Side-chain choices in an antibody against a DUF7660 protein

The target is a DUF7660 domain-containing protein from Gammaproteobacteria, possibly a single domain of it.

Target sequence: MERDVIRREVKSKDDFICFLTALMSDLQAHPDSWKNTDLTSFLRAMSSWVEDMGSFYLDESGNQKDITWQVFADMLSIARVYE

The binder is an antibody Fv, starting from: VH: QVQLQESGPGLVAPSQSLSITCTVSGFSLTDEIINWVRQPPGKGLEWLGMILNERLTSYNSALKSRLSISKDNSKSQVFLKMNSLHTDDTARYYCARMKIGGRLYWGQGTTVTVSS VL: DIVLTQSPASLSASVGETVTITCRASGNIGKRFAWYQQKQGKSPQLLVYYTDNLEDGVPSRFSGSGSGTQYSLKINSLQPDDFGSYYCQHYYDYITFGGGTKLEIK

Predicted structure:
């Protein structure tokens, strides 16, 4: 079973706050599952992801999608492991 | 030992559909980006698309209308489907694990021949 | 819609020579650039990523360089094991490959 932080739906502000709490708890409980455990490497991974994977965030017309709570949560989750 | 292994039909008739399975071992497919690339005989590499999950997929724009990539993490499998095959779709098809810096780590590939 | 124009398409050189393969992008790709080697009948193998970072296990006689739209792979002191095909790749937003360079030993 995949962990809740990986598959969590994040549709609202309150969902995002819960997601962040779950993300912090996940680092404490499962540090070996994270590739980026310090702030510098985590932010670097998120920056590289956004630059590398821009096509994930285009709509069917090729326009930039809006940043939703889900998009933000997904980027934070991906930054744990993008290496 | 990390492995990606493609398996496909070998020979397919024109106008039919192609299904190829990439089975991974030695790592969890969760949170991993998988790319598909093909190589026609004697020719160069052509990127087909990539997938992280059901929300995050991207496809080669010229082929997008015929392609579908899906992933089953519990089976350690990634799937490529291509519709409306032409003889020009004859190629070796690879799946590849992607890491930061565009680093692709390739399977052995599987050859698909589209012929009457 | 970024196109990579790789040159030369084929190249013959002797062991010990230094060769350079070039790749021009149709737009700025922010150094999101890699090089692969493919020996006949084998899968491509990564040589260089992010323009000039050598993959672990790749001999130091390989080097990459470039910025903006112009990128190069240099192979110093060519060895018999270096012949095969070489492909450039960008990964800015999505992936495309250059047309390839077949390196043959005289």
């Amino acid at each position: 079973m995949e962990r809740d932080v990986i598959r969590r739906e994040v549709k609202s502000k309150d969902d995002f706050i819960c997601f962040l709490t779950a993300l912090m708890s996940d680092l404490q409980a499962h540090p070996d599952s994270w590739k980026n455990t310090d702030l510098t490497s985590f932010l670097r991974a998120m920056s590289s992801w956004v630059e590398d994977m821009g096509s994930f965030y285009l709509d069917e017309s090729g326009n930039q999608k809006d940043i939703t709570w889900q998009v933000f949560a997904d980027m934070l989750s991906i930054a744990r492991v993008y290496e | 030992q990390v492995q990606l292994q493609e398996s496909g039909p070998g020979l397919v008739a024109p106008s039919q559909s192609l299904s190829i399975t990439c089975t991974v071992s030695g790592f969890s497919l969760t949170d991993e980006i998988i790319n598909w690339v093909r190589q026609p005989p004697g020719k160069g590499l052509e990127w087909l698309g990539m997938i992280l999950n059901e929300r995050l997929t991207s496809y080669n724009s010229a082929l997008k209308s015929r392609l579908s990539i899906s992933k089953d993490n519990s089976k350690s499998q990634v799937f490529l489907k291509m519709n409306s095959l032409h003889t020009d779709d004859t190629a070796r098809y690879y799946c590849a694990r992607m890491k930061i810096g565009g680093r692709l780590y390739w399977g052995q590939g599987t050859t698909v021949t589209v012929s009457s | 819609d970024i196109v990579l124009t790789q040159s030369p398409a084929s190249l013959s050189a002797s062991v010990g020579e230094t060769v350079t393969i070039t790749c021009r992008a149709s737009g700025n790709i922010g150094k999101r650039f890699a090089w692969y080697q493919q020996k006949q009948g084998k899968s491509p193998q990564l040589l260089v990523y992010y323009t000039d970072n050598l993959e672990d296990g790749v001999p130091s006689r390989f080097s990459g360089s470039g910025s903006g739209t112009q990128y190069s792979l240099k192979i110093n002191s060519l060895q018999p094991d270096d012949f095969g095909s070489y492909y450039c790749q960008h990964y800015y937003d999505y992936i495309t490959f250059g047309g390839g360079t077949k390196l043959e030993i005289k």

The site is largely helical, with hydrophobic Trp49, Met53, Phe56 and Ile78 alongside charged Glu51, Asp52, Asp74, Arg80 and Glu83. Binder residues are marked VH or VL, unmarked residues are the target's, and numbering is sequential along each chain. All structures and binding effects here are computed, not measured. Each trial is compared with the parent sequence, the best design so far.

1. Incorporating VL Asp93Asn, in CDR-L3, is predicted not to alter affinity. The amide keeps the packing on Gly54 and the backbone hydrogen bonds to Ser55, but bonds to the Asp52 and Gly54 backbones disappear. Those bonds and the negative charge seem dispensable. The parent sequence stays.

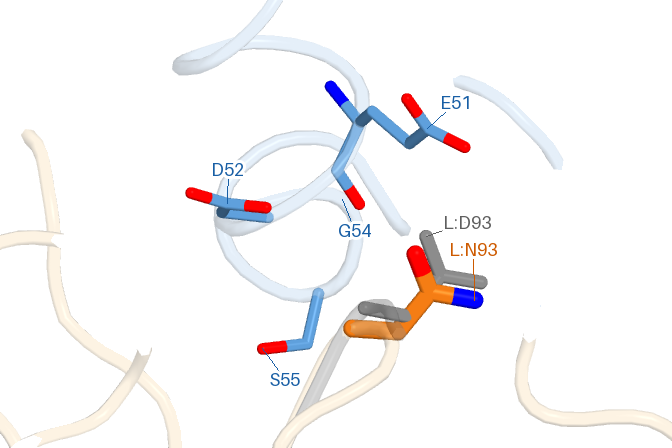
VL Asp93Asn beside Asp52, Gly54 and Ser55, with the old side chain gray, the new one orange and target residues blue. These views use one predicted model apiece and draw its polar contacts as dashes; the discussion ignores those that don't recur across predictions.

2. Consider VH Ile100Lys, in CDR-H3, which improves predicted binding. Isoleucine packs on Ser48, Tyr82 and Glu83 and pairs backbones with Glu83. Lysine touches only Glu83, hydrogen bonding to its backbone. A positive charge plausibly suits this acidic end of the target, although no salt bridge appears. The replacement is carried forward.

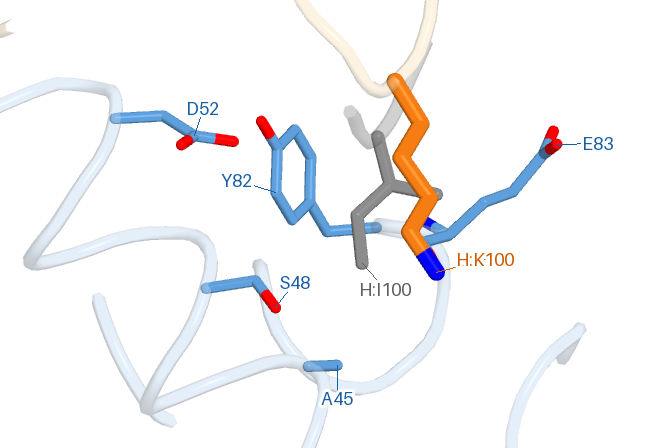
VH Ile100Lys with Ser48, Tyr82 and Glu83.

3. For VH Asp31Glu, in CDR-H1, the computed effect on binding is neutral. Both acids form a salt bridge with Arg80 and pack on Val81, and the longer glutamate also reaches Ile6. Either length apparently serves, and aspartate remains.

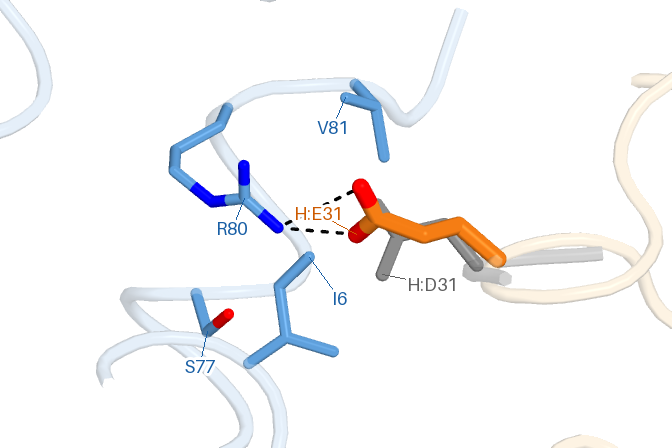
VH Asp31Glu with Ile6, Arg80 and Val81.

4. The VH Thr57Ile variant, altered in CDR-H2, has modelled binding on par with the parent sequence. Either side chain only grazes Phe56, so the extra hydrophobic surface probably has little to bury itself against. Threonine stays.

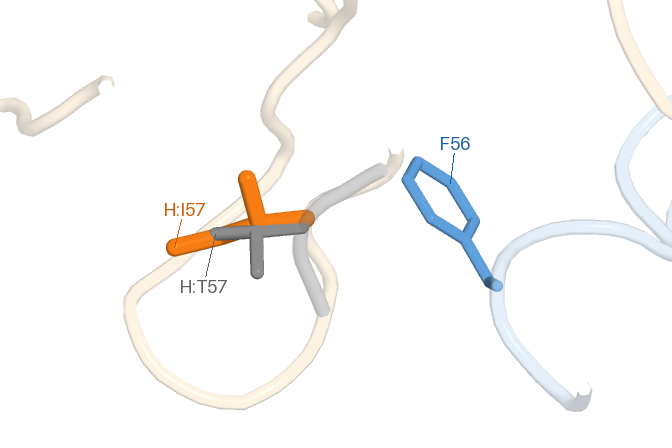
VH Thr57Ile beside Phe56.

5. Incorporating VH Ile33Val, in CDR-H1, is expected to boost affinity. Valine keeps the packing on Trp49 and Met53 and adds Phe56, despite being one carbon smaller, which suggests a snugger fit on this hydrophobic patch. Elsewhere, VH Asp31 gains Ile78, and VH Lys100 gains Ser48 and switches to backbone pairing with Glu83. VH Thr30 loses Ile6, and VL Arg32 loses its salt bridge with Asp52. Valine joins the parent sequence.

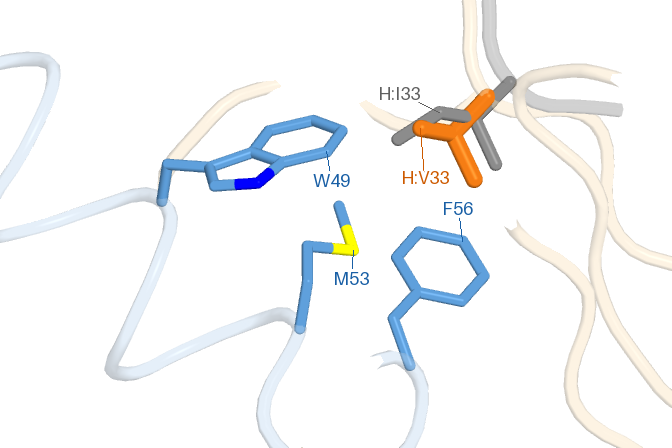
VH Ile33Val with Trp49, Met53 and Phe56.

6. Consider VL Asp93Asn on this newer parent, where it leaves predicted binding about the same. Acid and amide both pack on Gly54 and bond to Ser55 through their backbone, which may explain why the charge matters little. Aspartate is retained.

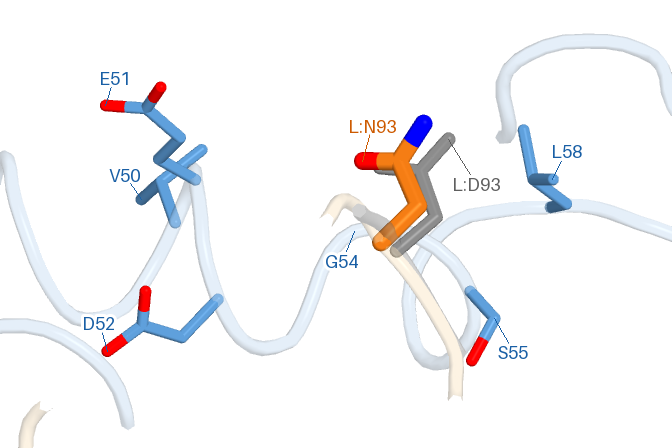
VL Asp93Asn with Gly54, Ser55 and Leu58.

7. For VH Leu56Gly, in CDR-H2, the computed effect on binding is unfavorable. Leucine packs on Phe56 and Tyr57, whereas glycine scarcely reaches Phe56. VH Asp31 trades Val81 for Ser77, VH Ser58 loses its packing on Ser55, and VL Asp93 loses its backbone pairing there. Removing hydrophobic cover from the aromatic rings is a likely cost, and leucine stays.

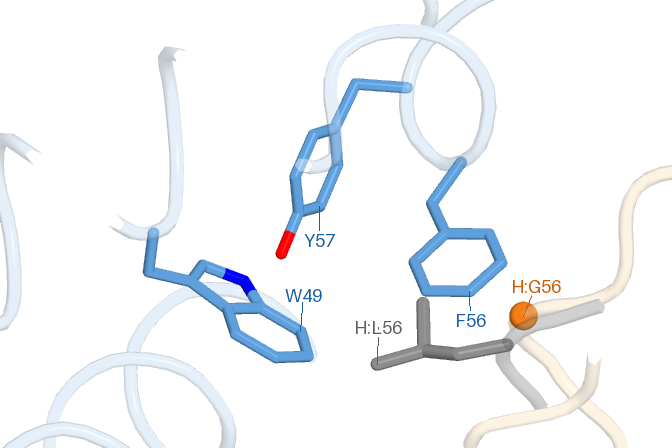
VH Leu56Gly with Trp49, Phe56 and Tyr57.

8. The VH Leu56Lys variant has modelled binding far weaker than that of the parent sequence. Lysine still packs on Phe56 and Tyr57, and the losses elsewhere match those with glycine, so contacts alone do not explain the larger drop. Placing a charge against this nonpolar surface may cost more than leaving it uncovered. Leucine is kept.

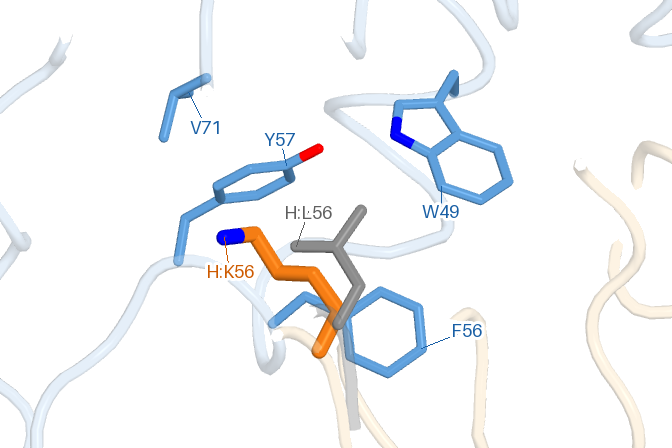
VH Leu56Lys with Trp49, Phe56 and Tyr57.

9. Incorporating VL Tyr91His and VL Tyr92Leu together, in CDR-L3, is predicted to raise affinity. In the parent sequence, VL Tyr91 only brushes Glu51 and Asp52, while the new histidine hydrogen bonds to Asp52. VL position 92 stays marginal to Glu51 with either residue. The new bond is a plausible explanation, but neither replacement is tested alone. Both are carried forward.

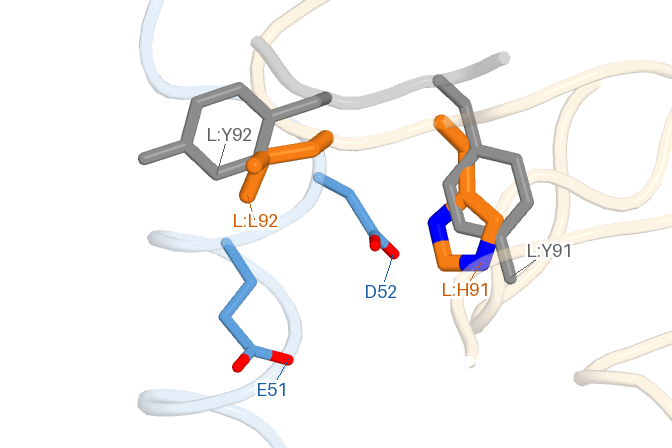
VL Tyr91His and VL Tyr92Leu with Glu51 and Asp52.

10. Consider VH Thr57Ile on the updated parent, where predicted binding is essentially unchanged. Isoleucine again makes only glancing contact with Phe56, as threonine does, and is not adopted.

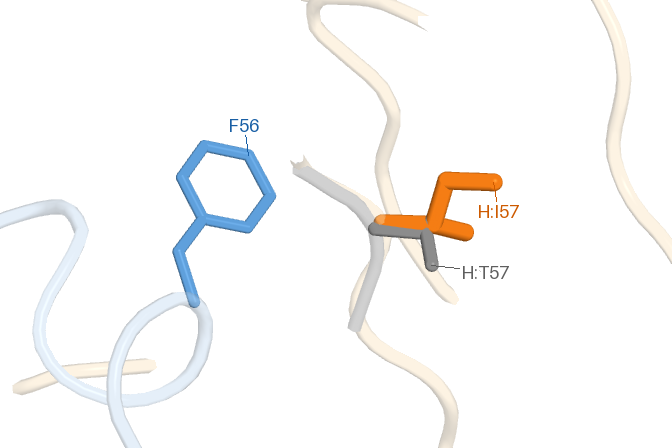
VH Thr57Ile next to Phe56.

11. For VH Asp31Gln with VH Leu56Pro, the computed effect on binding is strongly unfavorable. The variant cannot be placed reliably on the target, so its contacts are unknown. In the parent sequence, the aspartate bridges to Arg80 and packs on Ile78 and Val81, while the leucine rests on Phe56 and Tyr57. Glutamine cannot form a salt bridge, and proline may distort CDR-H2, but their effects cannot be separated. Neither is kept.

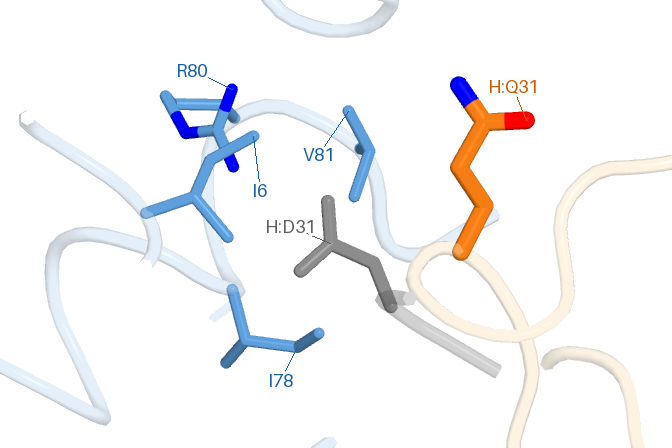
VH Asp31Gln, laid onto the parent's pose, with Ile6, Ile78, Arg80 and Val81.

12. The VH Thr57Asn variant is modelled to bind about as well as the parent sequence. Asparagine also just skims Phe56, consistent with a position at the rim of the interface. VH Thr30 gains packing on Arg7 and VH Asp31 a salt bridge with it, without evident benefit. The parent sequence stands.

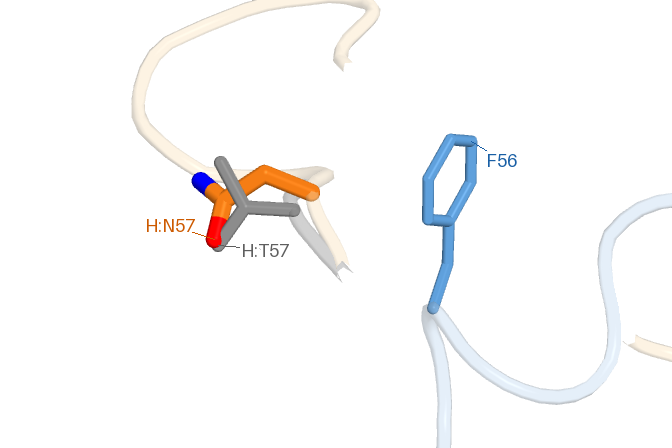
VH Thr57Asn beside Phe56.

13. Incorporating VL Arg32Gln, in CDR-L1, is not expected to change affinity. Glutamine keeps the packing on Glu51 and exchanges arginine's salt bridge there for a hydrogen bond to Asp52. A positive charge seems unnecessary at this position, though arginine remains in the parent sequence.

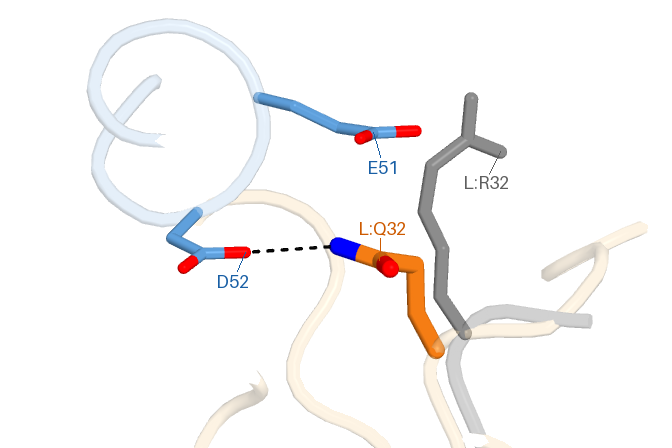
VL Arg32Gln with Glu51 and Asp52.

14. Consider VL Arg32Thr, which strengthens predicted binding. Threonine packs on Glu51 without a salt bridge, but VL Lys31 now supplies one, and VL Tyr50 packs on and hydrogen bonds to Asp52. Meanwhile VH Leu56 loses Tyr57, and VL Asp93 loses its contacts with Gly54 and the Glu51 backbone. Shorter than arginine or glutamine, threonine may give its neighbors room to reach the acidic pair. It is carried forward.

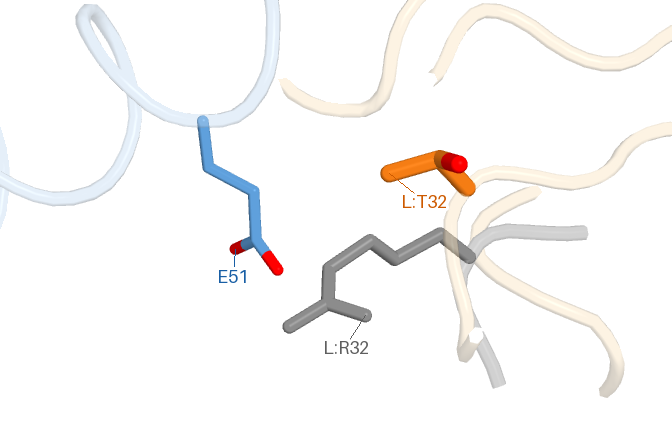
VL Arg32Thr with Glu51.

15. For VH Arg55Lys, in CDR-H2, the computed effect on binding is unfavorable. Arginine packs on Gln70 and forms a salt bridge with Asp74, whereas lysine holds no lasting contact with the target. VL Asp93 gains a backbone bond to Ser55, which does not compensate. Arginine's reach and broad guanidinium group probably matter beyond its charge, and it stays.

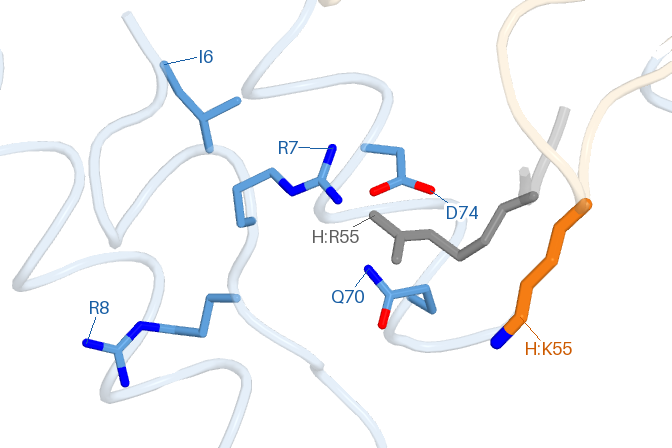
VH Arg55Lys with Gln70 and Asp74.

The best design overall comes from trial 14 and carries VH Ile33Val, VH Ile100Lys, VL Arg32Thr, VL Tyr91His and VL Tyr92Leu. It is predicted to bind far better than the starting design, with a confidently modelled interface.

Final sequence: VH: QVQLQESGPGLVAPSQSLSITCTVSGFSLTDEVINWVRQPPGKGLEWLGMILNERLTSYNSALKSRLSISKDNSKSQVFLKMNSLHTDDTARYYCARMKKGGRLYWGQGTTVTVSS VL: DIVLTQSPASLSASVGETVTITCRASGNIGKTFAWYQQKQGKSPQLLVYYTDNLEDGVPSRFSGSGSGTQYSLKINSLQPDDFGSYYCQHHLDYITFGGGTKLEIK

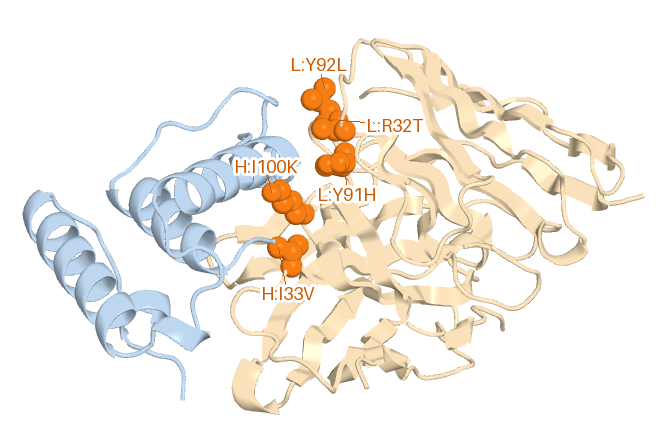
The final complex, with the target pale blue, the binder pale orange and side chains that differ from the start as orange spheres.

The predictions favor nonpolar cover for the patch formed by Trp49, Met53 and Phe56: compact valine at VH 33 and leucine at VH 56, alongside the untested VH Met50, VH Leu52 and VH Met98. Around it, they favor arginine at VH 55 for Asp74, lysine at VH 100 near Glu83, and either acid at VH 31 for Arg80. At Glu51 and Asp52, they favor a short threonine at VL 32, with VL Lys31, VL Tyr50 and VL His91 providing polar partners, the last introduced together with VL Leu92. VH 57 and VL 93 tolerate the replacements tried. The choices to avoid, by these predictions, are glycine or lysine at VH 56, lysine at VH 55, and VH Gln31 combined with VH Pro56.